Side-chain substitutions in a nanobody directed at a bacterial Archease domain

The site on this bacterial Archease domain-containing protein mixes exposed strand backbone, hydrophobic side chains and charges of both signs. A binder must cover the nonpolar surface while leaving the neighbouring polar groups with suitable partners. All structures and binding outcomes here are computed, and none has been tested by experiment.

Target sequence: MTYRFVPHTADIRASIEAPTFRRLLEDLVQVLRELVAGDRPVQPHTARVIAVQAPDPPELLLALSREILDAFQLDGFVPARLEIDTLTQPPEPPSLRGRVLGEQFDPARHETQPEIKAVTRHGLVAEPTTEGWRAALLFDV

Starting nanobody: QVQLQESGGGLVQAGGSLRLSCAASGSDISDSRVTWYRQAPGKQREWVATMRGGIFTLYASSVEGRFTLSRDNAKNTVYLQMNSLKPEDTAVYYCNLREGGVSYWGQGTQVTVSS

Computed backbone of the complex, before any changes:
């Protein structure tokens, strides 16, 4: 069976479990990479400085996701990974500063994916667990 | 040689639950991208959910909140827990494993949801 494309416009729910808050944020960027580029490789050819802060972890994930999706939608920047220089986490209001490594979207090397219209607060979760952290996000397509 | 075997399908009444299994041999599922698709008679194949081991799980909105992917690395198996089943979920469910740019498919398992 050969199949390369399934055209869906349905919203996408992402679920992440990670051993630390830092890893949770790094894994979120891997979700975003999957959503914009599929399973195609993304090379870390350039970097974009990123700084986000929020009153709590769910809002931090939302802010980070929106920054990266905006960079893709406005500038064609495809994220490969997140590198964090500084990270504040609970009990303090969370913030991060660092960079997102990636490259310019290239239709010869990256698969066009359905456009992500929004990251919503519906069902947005980012909370500690006994084994680390978990998150859930809903992406409108 | 990678081989996949789906199991756990069957006939169930609307509102019921089933748990599908995708057991792999010849490849380590912990590092793999595993996807469930389904195909109803006369329809195109539909993406259901994708797991990239140790990183994330994605779900189509048609199954959100009702279906859950999980894995057991010791058994080299991915599970699709299907709750609150609807007649619209009736399909052959296929497991796909992607490794090294190559896709591997199981033979599928039939799920039938009656009113």
């Amino acid at each position: 069976m050969t199949y390369r494309f399934v055209p869906h416009t349905a919203d996408i729910r992402a679920s992440i479990e990670a051993p630390t808050f830092r890893r949770l944020l790094e894994d979120l960027v891997q979700v975003l990479r999957e959503l914009v580029a599929g399973d195609r490789p993304v090379q870390p050819h350039t970097a974009r400085v990123i700084a986000v802060q929020a009153p709590d972890p769910p809002e931090l994930l939302l802010a980070l996701s929106r920054e990266i999706l905006d960079a893709f939608q406005l500038d064609g920047f495809v994220p490969a990974r997140l590198e964090i220089d500084t990270l504040t986490q609970p009990p303090e209001p969370p913030s991060l500063r660092g960079r997102v490594l990636g490259e310019q979207f290239d239709p010869a090397r990256h698969e066009t994916q359905p456009e992500i219209k929004a990251v919503t607060r519906h069902g947005l979760v980012a909370e500690p667990t006994t084994e680390g952290w978990r998150a859930a996000l809903l992406f409108d397509v | 040689q990678v081989q996949l075997q789906e199991s756990g399908g069957g006939l169930v009444q609307a509102g019921g639950s089933l748990r599908l299994s995708c057991a792999a041999s010849g490849s380590d599922i912990s590092d793999s991208r595993v996807t469930w698709y389904r195909q109803a008679p006369g329809k195109q194949r539909e993406w259901v959910a994708t797991m990239r081991g140790g990183i994330f799980t994605l779900y189509a909105s048609s199954v959100e909140g009702r279906f859950t992917l999980s894995r057991d690395n010791a058994k080299n198996t991915v599970y699709l827990q299907m709750n609150s089943l609807k007649p619209e979920d009736t399909a052959v469910y296929y497991c796909n494993l992607r490794e090294g740019g190559v896709s591997y498919w199981g033979q599928g398992t039939q799920v039938t949801v009656s009113s």

Numbering runs sequentially along each chain, without an antibody scheme. Substituted residues belong to the binder, and their contact partners to the target. Initially, the binder's CDR2 lies along target strand residues R13 to S15 and against the helix bearing V31 and E34, while CDR1 and CDR3 reach target D39. Each design is compared with the baseline, the best design so far.

Design 1 combines I55N in CDR2, where isoleucine rests on target D27 and Q30, with N96D in CDR3, which has no stable contact. Predicted affinity rises, and both are kept. N55 forms a backbone hydrogen bond with E17, possibly extending the strand pairing, while D96 remains unengaged. Binder R52 also gains a salt bridge to E34 as binder R33 loses one to D39, so no single cause stands out.

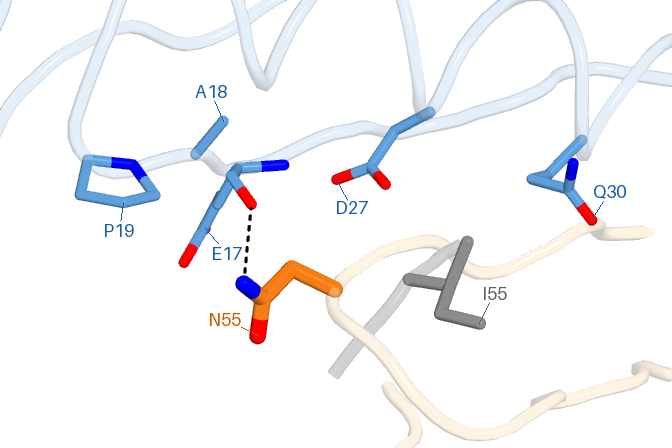
I55N near target E17, D27 and Q30, with the old side chain gray, the new one orange and target residues blue. Throughout, dashed lines are the polar contacts of just the one model drawn; only those that persist from model to model count as bonds in the text.

Design 2 makes R98N in CDR3, where arginine pairs with target D39 but lies near the positive R4 and R40. The model expects binding to rise, and N98 is retained. Asparagine hydrogen-bonds to D39, probably preserving a polar link while relieving repulsion in this arrangement.

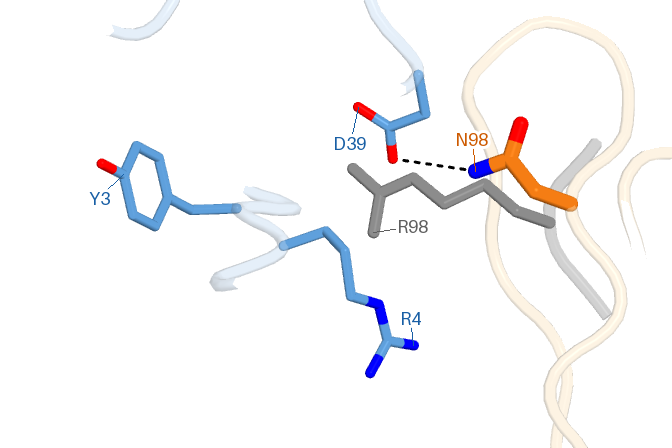
R98N beside target Y3, R4 and D39.

Design 3 introduces F56Y, T57Y and L58F in CDR2. F56 contacts target I16, Q30, V31 and E34, T57 pairs with the S15 backbone, and L58 touches I12, A14 and E34. Modelled affinity comes out behind the baseline. F58 adds V31 and L35, but Y56 loses E34 and binder N98 loses its hydrogen bond to D39. The cost cannot be assigned to one substitution.

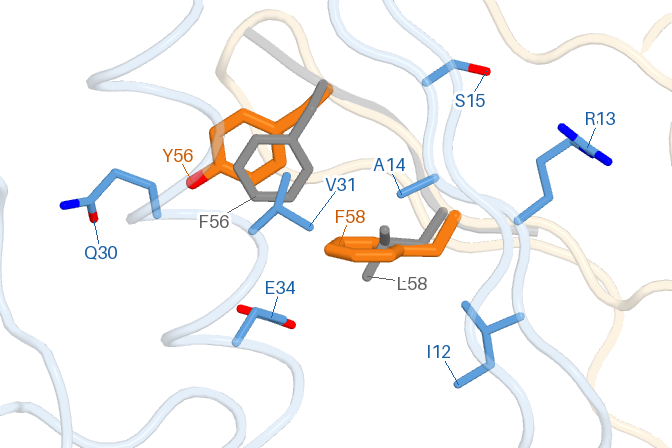
L58F and F56Y among target I12, A14, V31 and E34.

Design 4 pairs N55P with F56L, replacing the partner of the target E17 backbone and the ring against V31. Predicted association deteriorates sharply, and no reliable binding arrangement emerges. Proline lacks a backbone NH and leucine offers less surface, either of which could weaken this segment.

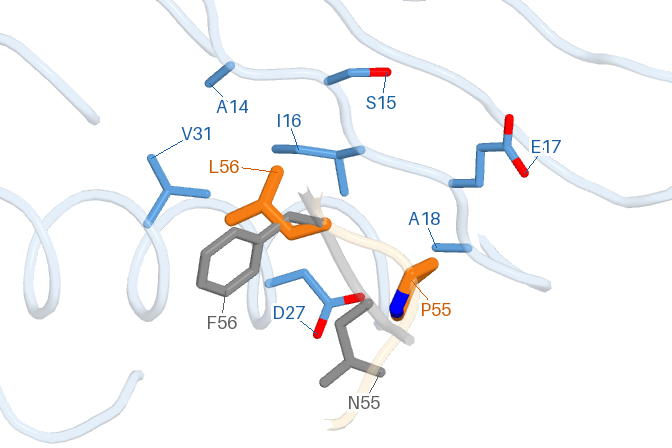
F56L and N55P overlaid on the baseline pose, near target I16, E17 and V31.

Design 5 combines R52P, L58F and N98R. In CDR2, R52 bridges to target E34 but sits near target R33, and L58 covers I12 and A14; N98 bonds to D39. The variant wins on predicted affinity and becomes the baseline. P52 lies against E34, F58 extends to V31 and L35, and R98 restores the D39 salt bridge. Fuller hydrophobic packing and less repulsion at 52 may both contribute; the returning arginine's share is unknown.

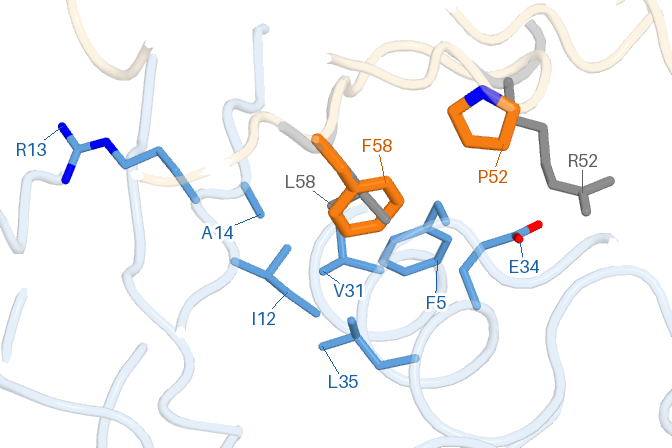
L58F and R52P near target I12, V31, E34 and L35.

Design 6 makes F56K, F58I and R98V, replacing both rings around target V31 and the partner of D39. Computed affinity falls steeply, with no dependable placement of the binder. Putting a charge on nonpolar surface, shrinking residue 58 and removing a salt bridge are all plausible costs.

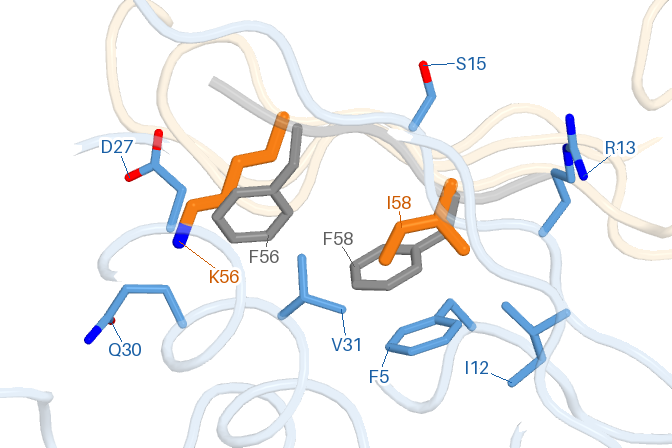
F58I and F56K overlaid on the baseline pose, near target I12, Q30 and V31.

Design 7 tests F56Y alone, where phenylalanine touches target I16, Q30 and V31. The model expects binding to hold, and F56 stays. Tyrosine keeps these contacts and adds D27, suggesting that the site accepts the hydroxyl without benefiting from it.

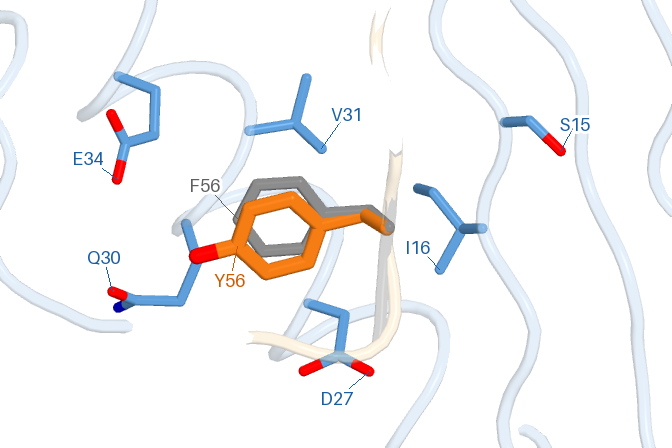
F56Y beside target I16, D27, Q30 and V31.

Design 8 joins R33H in CDR1 with Y59T in CDR2. Binder R33 bridges to target E34 but lies near the target's own R33; Y59 pairs with the R13 backbone. Predicted affinity comes out ahead, and both carry forward. H33 hydrogen-bonds to E34 and contacts Y3 and D39, while T59 preserves the backbone bond. A largely neutral histidine may satisfy E34 with less repulsion, although its effect is not isolated.

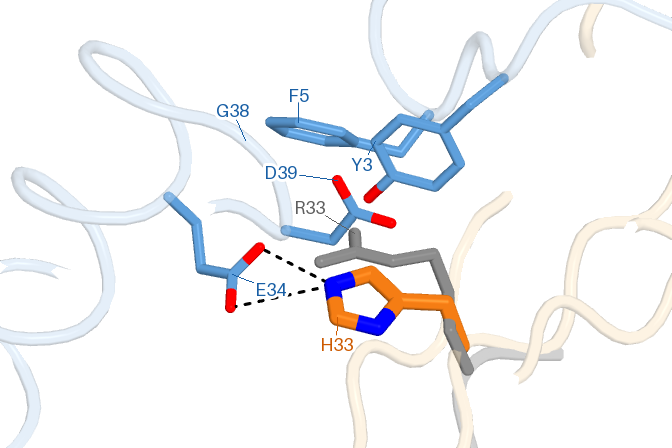
R33H beside target Y3, E34 and D39.

Design 9 makes F58L, replacing a ring that spans target F5, I12, A14, V31, E34 and L35. The modelled association weakens. Leucine retains only I12, A14 and L35, and binder T50 loses F5. This single substitution suggests that the hydrophobic patch between strand and helix needs the larger side chain.

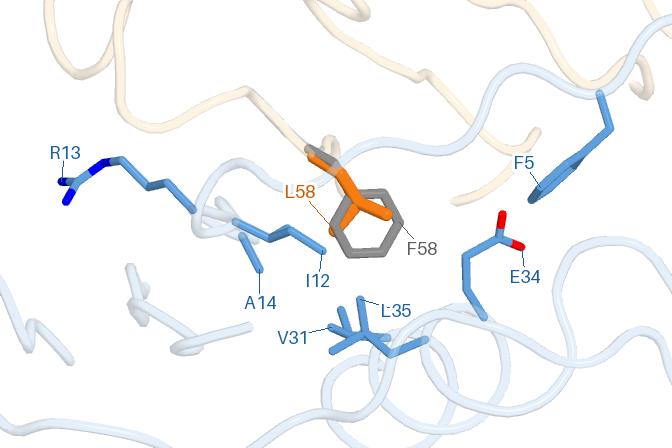
F58L among target F5, I12, A14, V31 and L35.

Design 10 combines T50A, P52L and R98H, whose original residues contact target F5, E34, and Y3 with D39, respectively. The variant loses heavily on predicted affinity. A50 and L52 both touch F5, and H98 hydrogen-bonds to R4 and D39. However, the D39 salt bridge and the bond from binder H33 to E34 disappear, which may weaken the hold on both acidic groups.

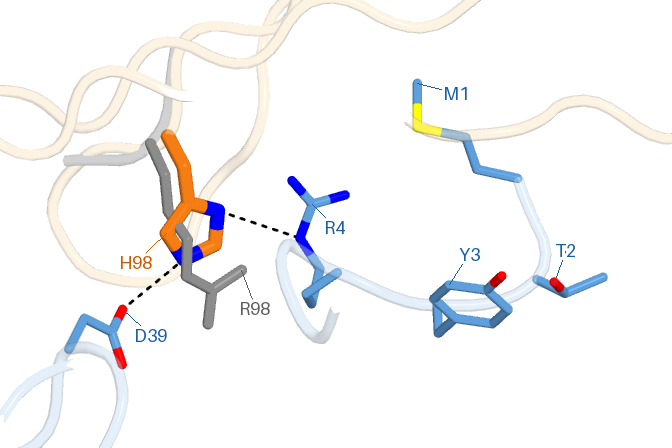
R98H near target Y3, R4 and D39.

Design 11 applies F56Y to the present baseline, where the ring contacts target I16, Q30, V31 and E34. Predicted affinity stays level, and phenylalanine remains. Tyrosine again adds D27, while binder R98 gains a salt bridge to E111 and framework contacts with M1 lapse. Either ring appears adequate.

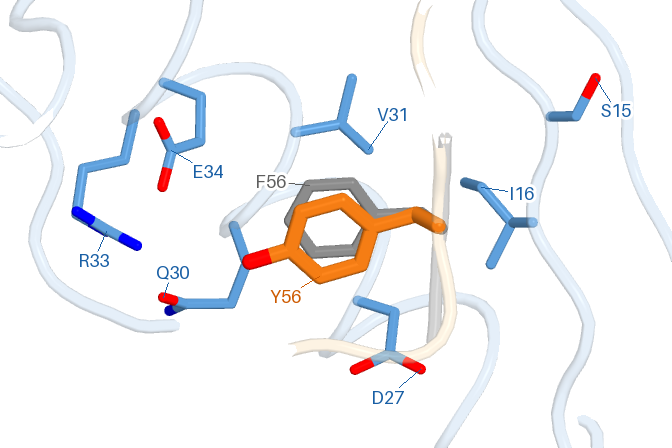
F56Y beside target I16, D27, V31 and E34.

Design 12 pairs F56V, at that same ring, with T59Q, where threonine bonds to the target R13 backbone. The model expects binding to fall. Q59 keeps the bond and adds packing on R13, whereas V56 gains D27 but loses Q30 and E34. Valine's shorter reach along the helix is the likelier cause.

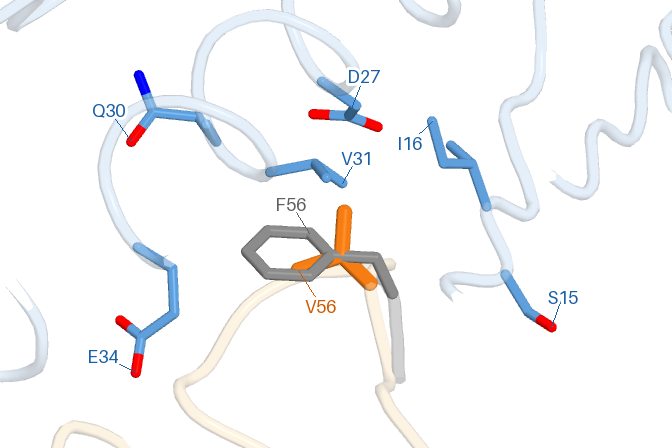
F56V near target I16, Q30, V31 and E34.

Design 13 introduces F58N, R98Y and, in CDR3, S103V. The original residues fill the hydrophobic patch, pair with target D39 and bond to the M1 backbone, respectively. Computed affinity comes out far behind, and the complex cannot be modelled with confidence. A small polar amide probably suits the patch poorly, but two polar links are also at stake.

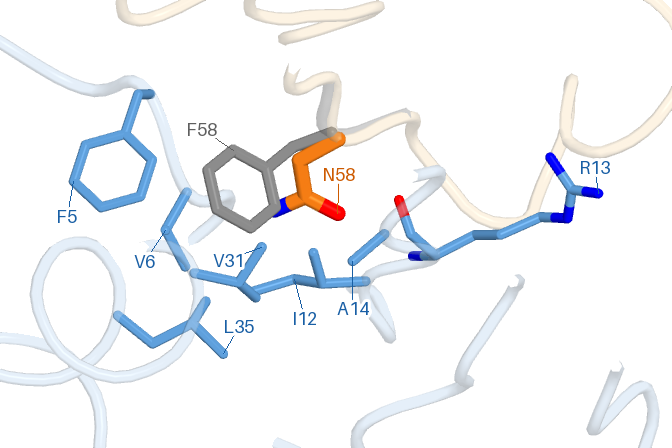
F58N overlaid on the baseline pose, near target F5, I12, V31 and L35.

Design 14 makes T50I and F58Y, at two residues that both touch target F5. Predicted association deteriorates severely, leaving no credible docked structure. A buried hydroxyl at 58 or crowding from isoleucine could be responsible.

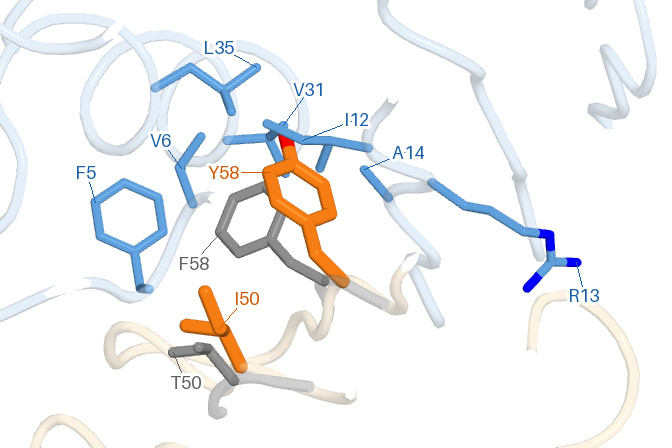
F58Y and T50I overlaid on the baseline pose, near target F5, I12 and L35.

Design 15 combines F58H, D96Y and R98I. F58 occupies the patch, D96 grazes target M1, and R98 contacts Y3 and D39. The variant loses by a wide margin on modelled affinity. The binder moves to another surface, with H58 bonding to target E59 and both Y96 and I98 touching P55. Losing the nonpolar ring and salt bridge together plausibly undermines the original site.

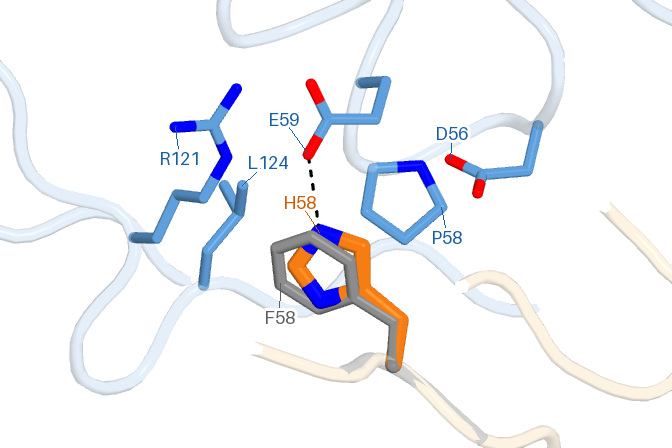
F58H near target P58, E59, R121 and L124, with the baseline binder overlaid on the variant's pose.

Design 16 introduces T57Y, D96N and S103D. T57 pairs with the target S15 backbone, D96 skims M1, and S103 bonds to the M1 backbone. Predicted affinity rises, and all three are adopted. Y57 keeps the pairing and adds packing on S15, N96 has no persistent partner, and D103 only brushes M1 to Y3. The added packing may help, but these contacts explain little.

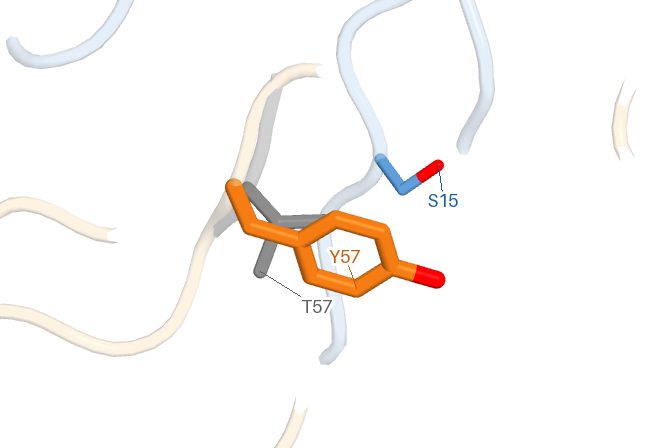
T57Y beside target S15.

Design 17 tests F56L alone, replacing the ring against target I16, Q30, V31 and E34. The model expects binding to fall. Leucine keeps only Q30 and V31, suggesting that an aromatic ring is better able to span strand and helix.

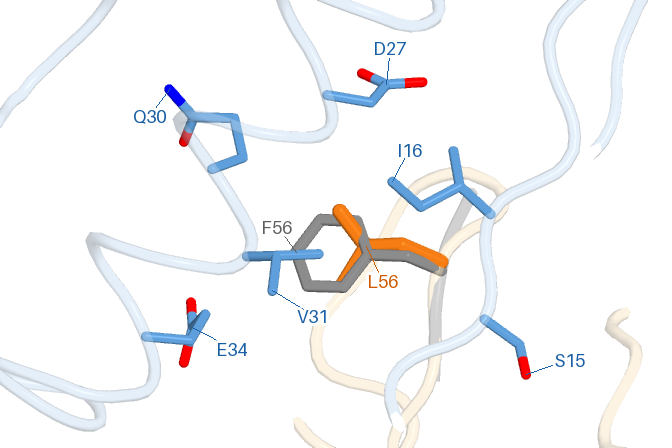
F56L near target I16, Q30, V31 and E34.

Design 16 is the best overall, with a confidently modelled interface and predicted binding far stronger than at the start. Its net substitutions are R33H, R52P, I55N, T57Y, L58F, Y59T and S103D.

Final nanobody: QVQLQESGGGLVQAGGSLRLSCAASGSDISDSHVTWYRQAPGKQREWVATMPGGNFYFTASSVEGRFTLSRDNAKNTVYLQMNSLKPEDTAVYYCNLREGGVDYWGQGTQVTVSS

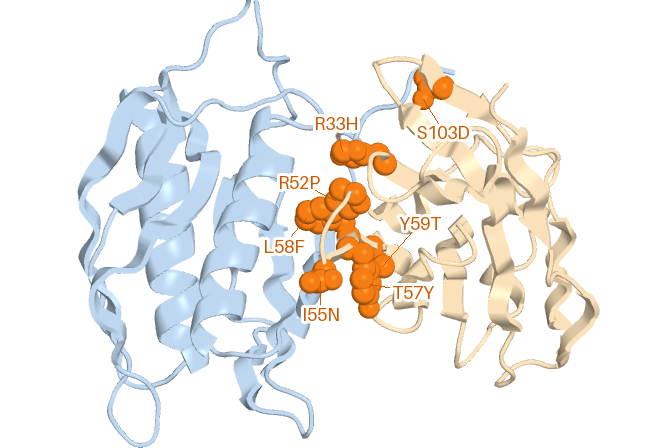
The final complex, with the target pale blue, the binder pale orange and side chains that differ from the start as orange spheres.

The predictions favor an interface centred on CDR2, with phenylalanine at 58 filling the patch around target F5, I12, V31 and L35, and phenylalanine or tyrosine at 56 reaching from I16 to the helix. Binder residues 55, 57, 59 and framework 61 make backbone bonds to target E17, S15, R13 and D11, and the side chains at 57 and 59 can vary without breaking them.

At the charged rim, the favored combination is histidine at 33 and proline at 52 against target E34, with arginine at 98 for D39; asparagine at 98 is preferred in an earlier setting where arginine meets like charges. The predictions discourage aliphatic replacements for either ring and, less directly, polar groups at 58 and positive charges beside target arginines.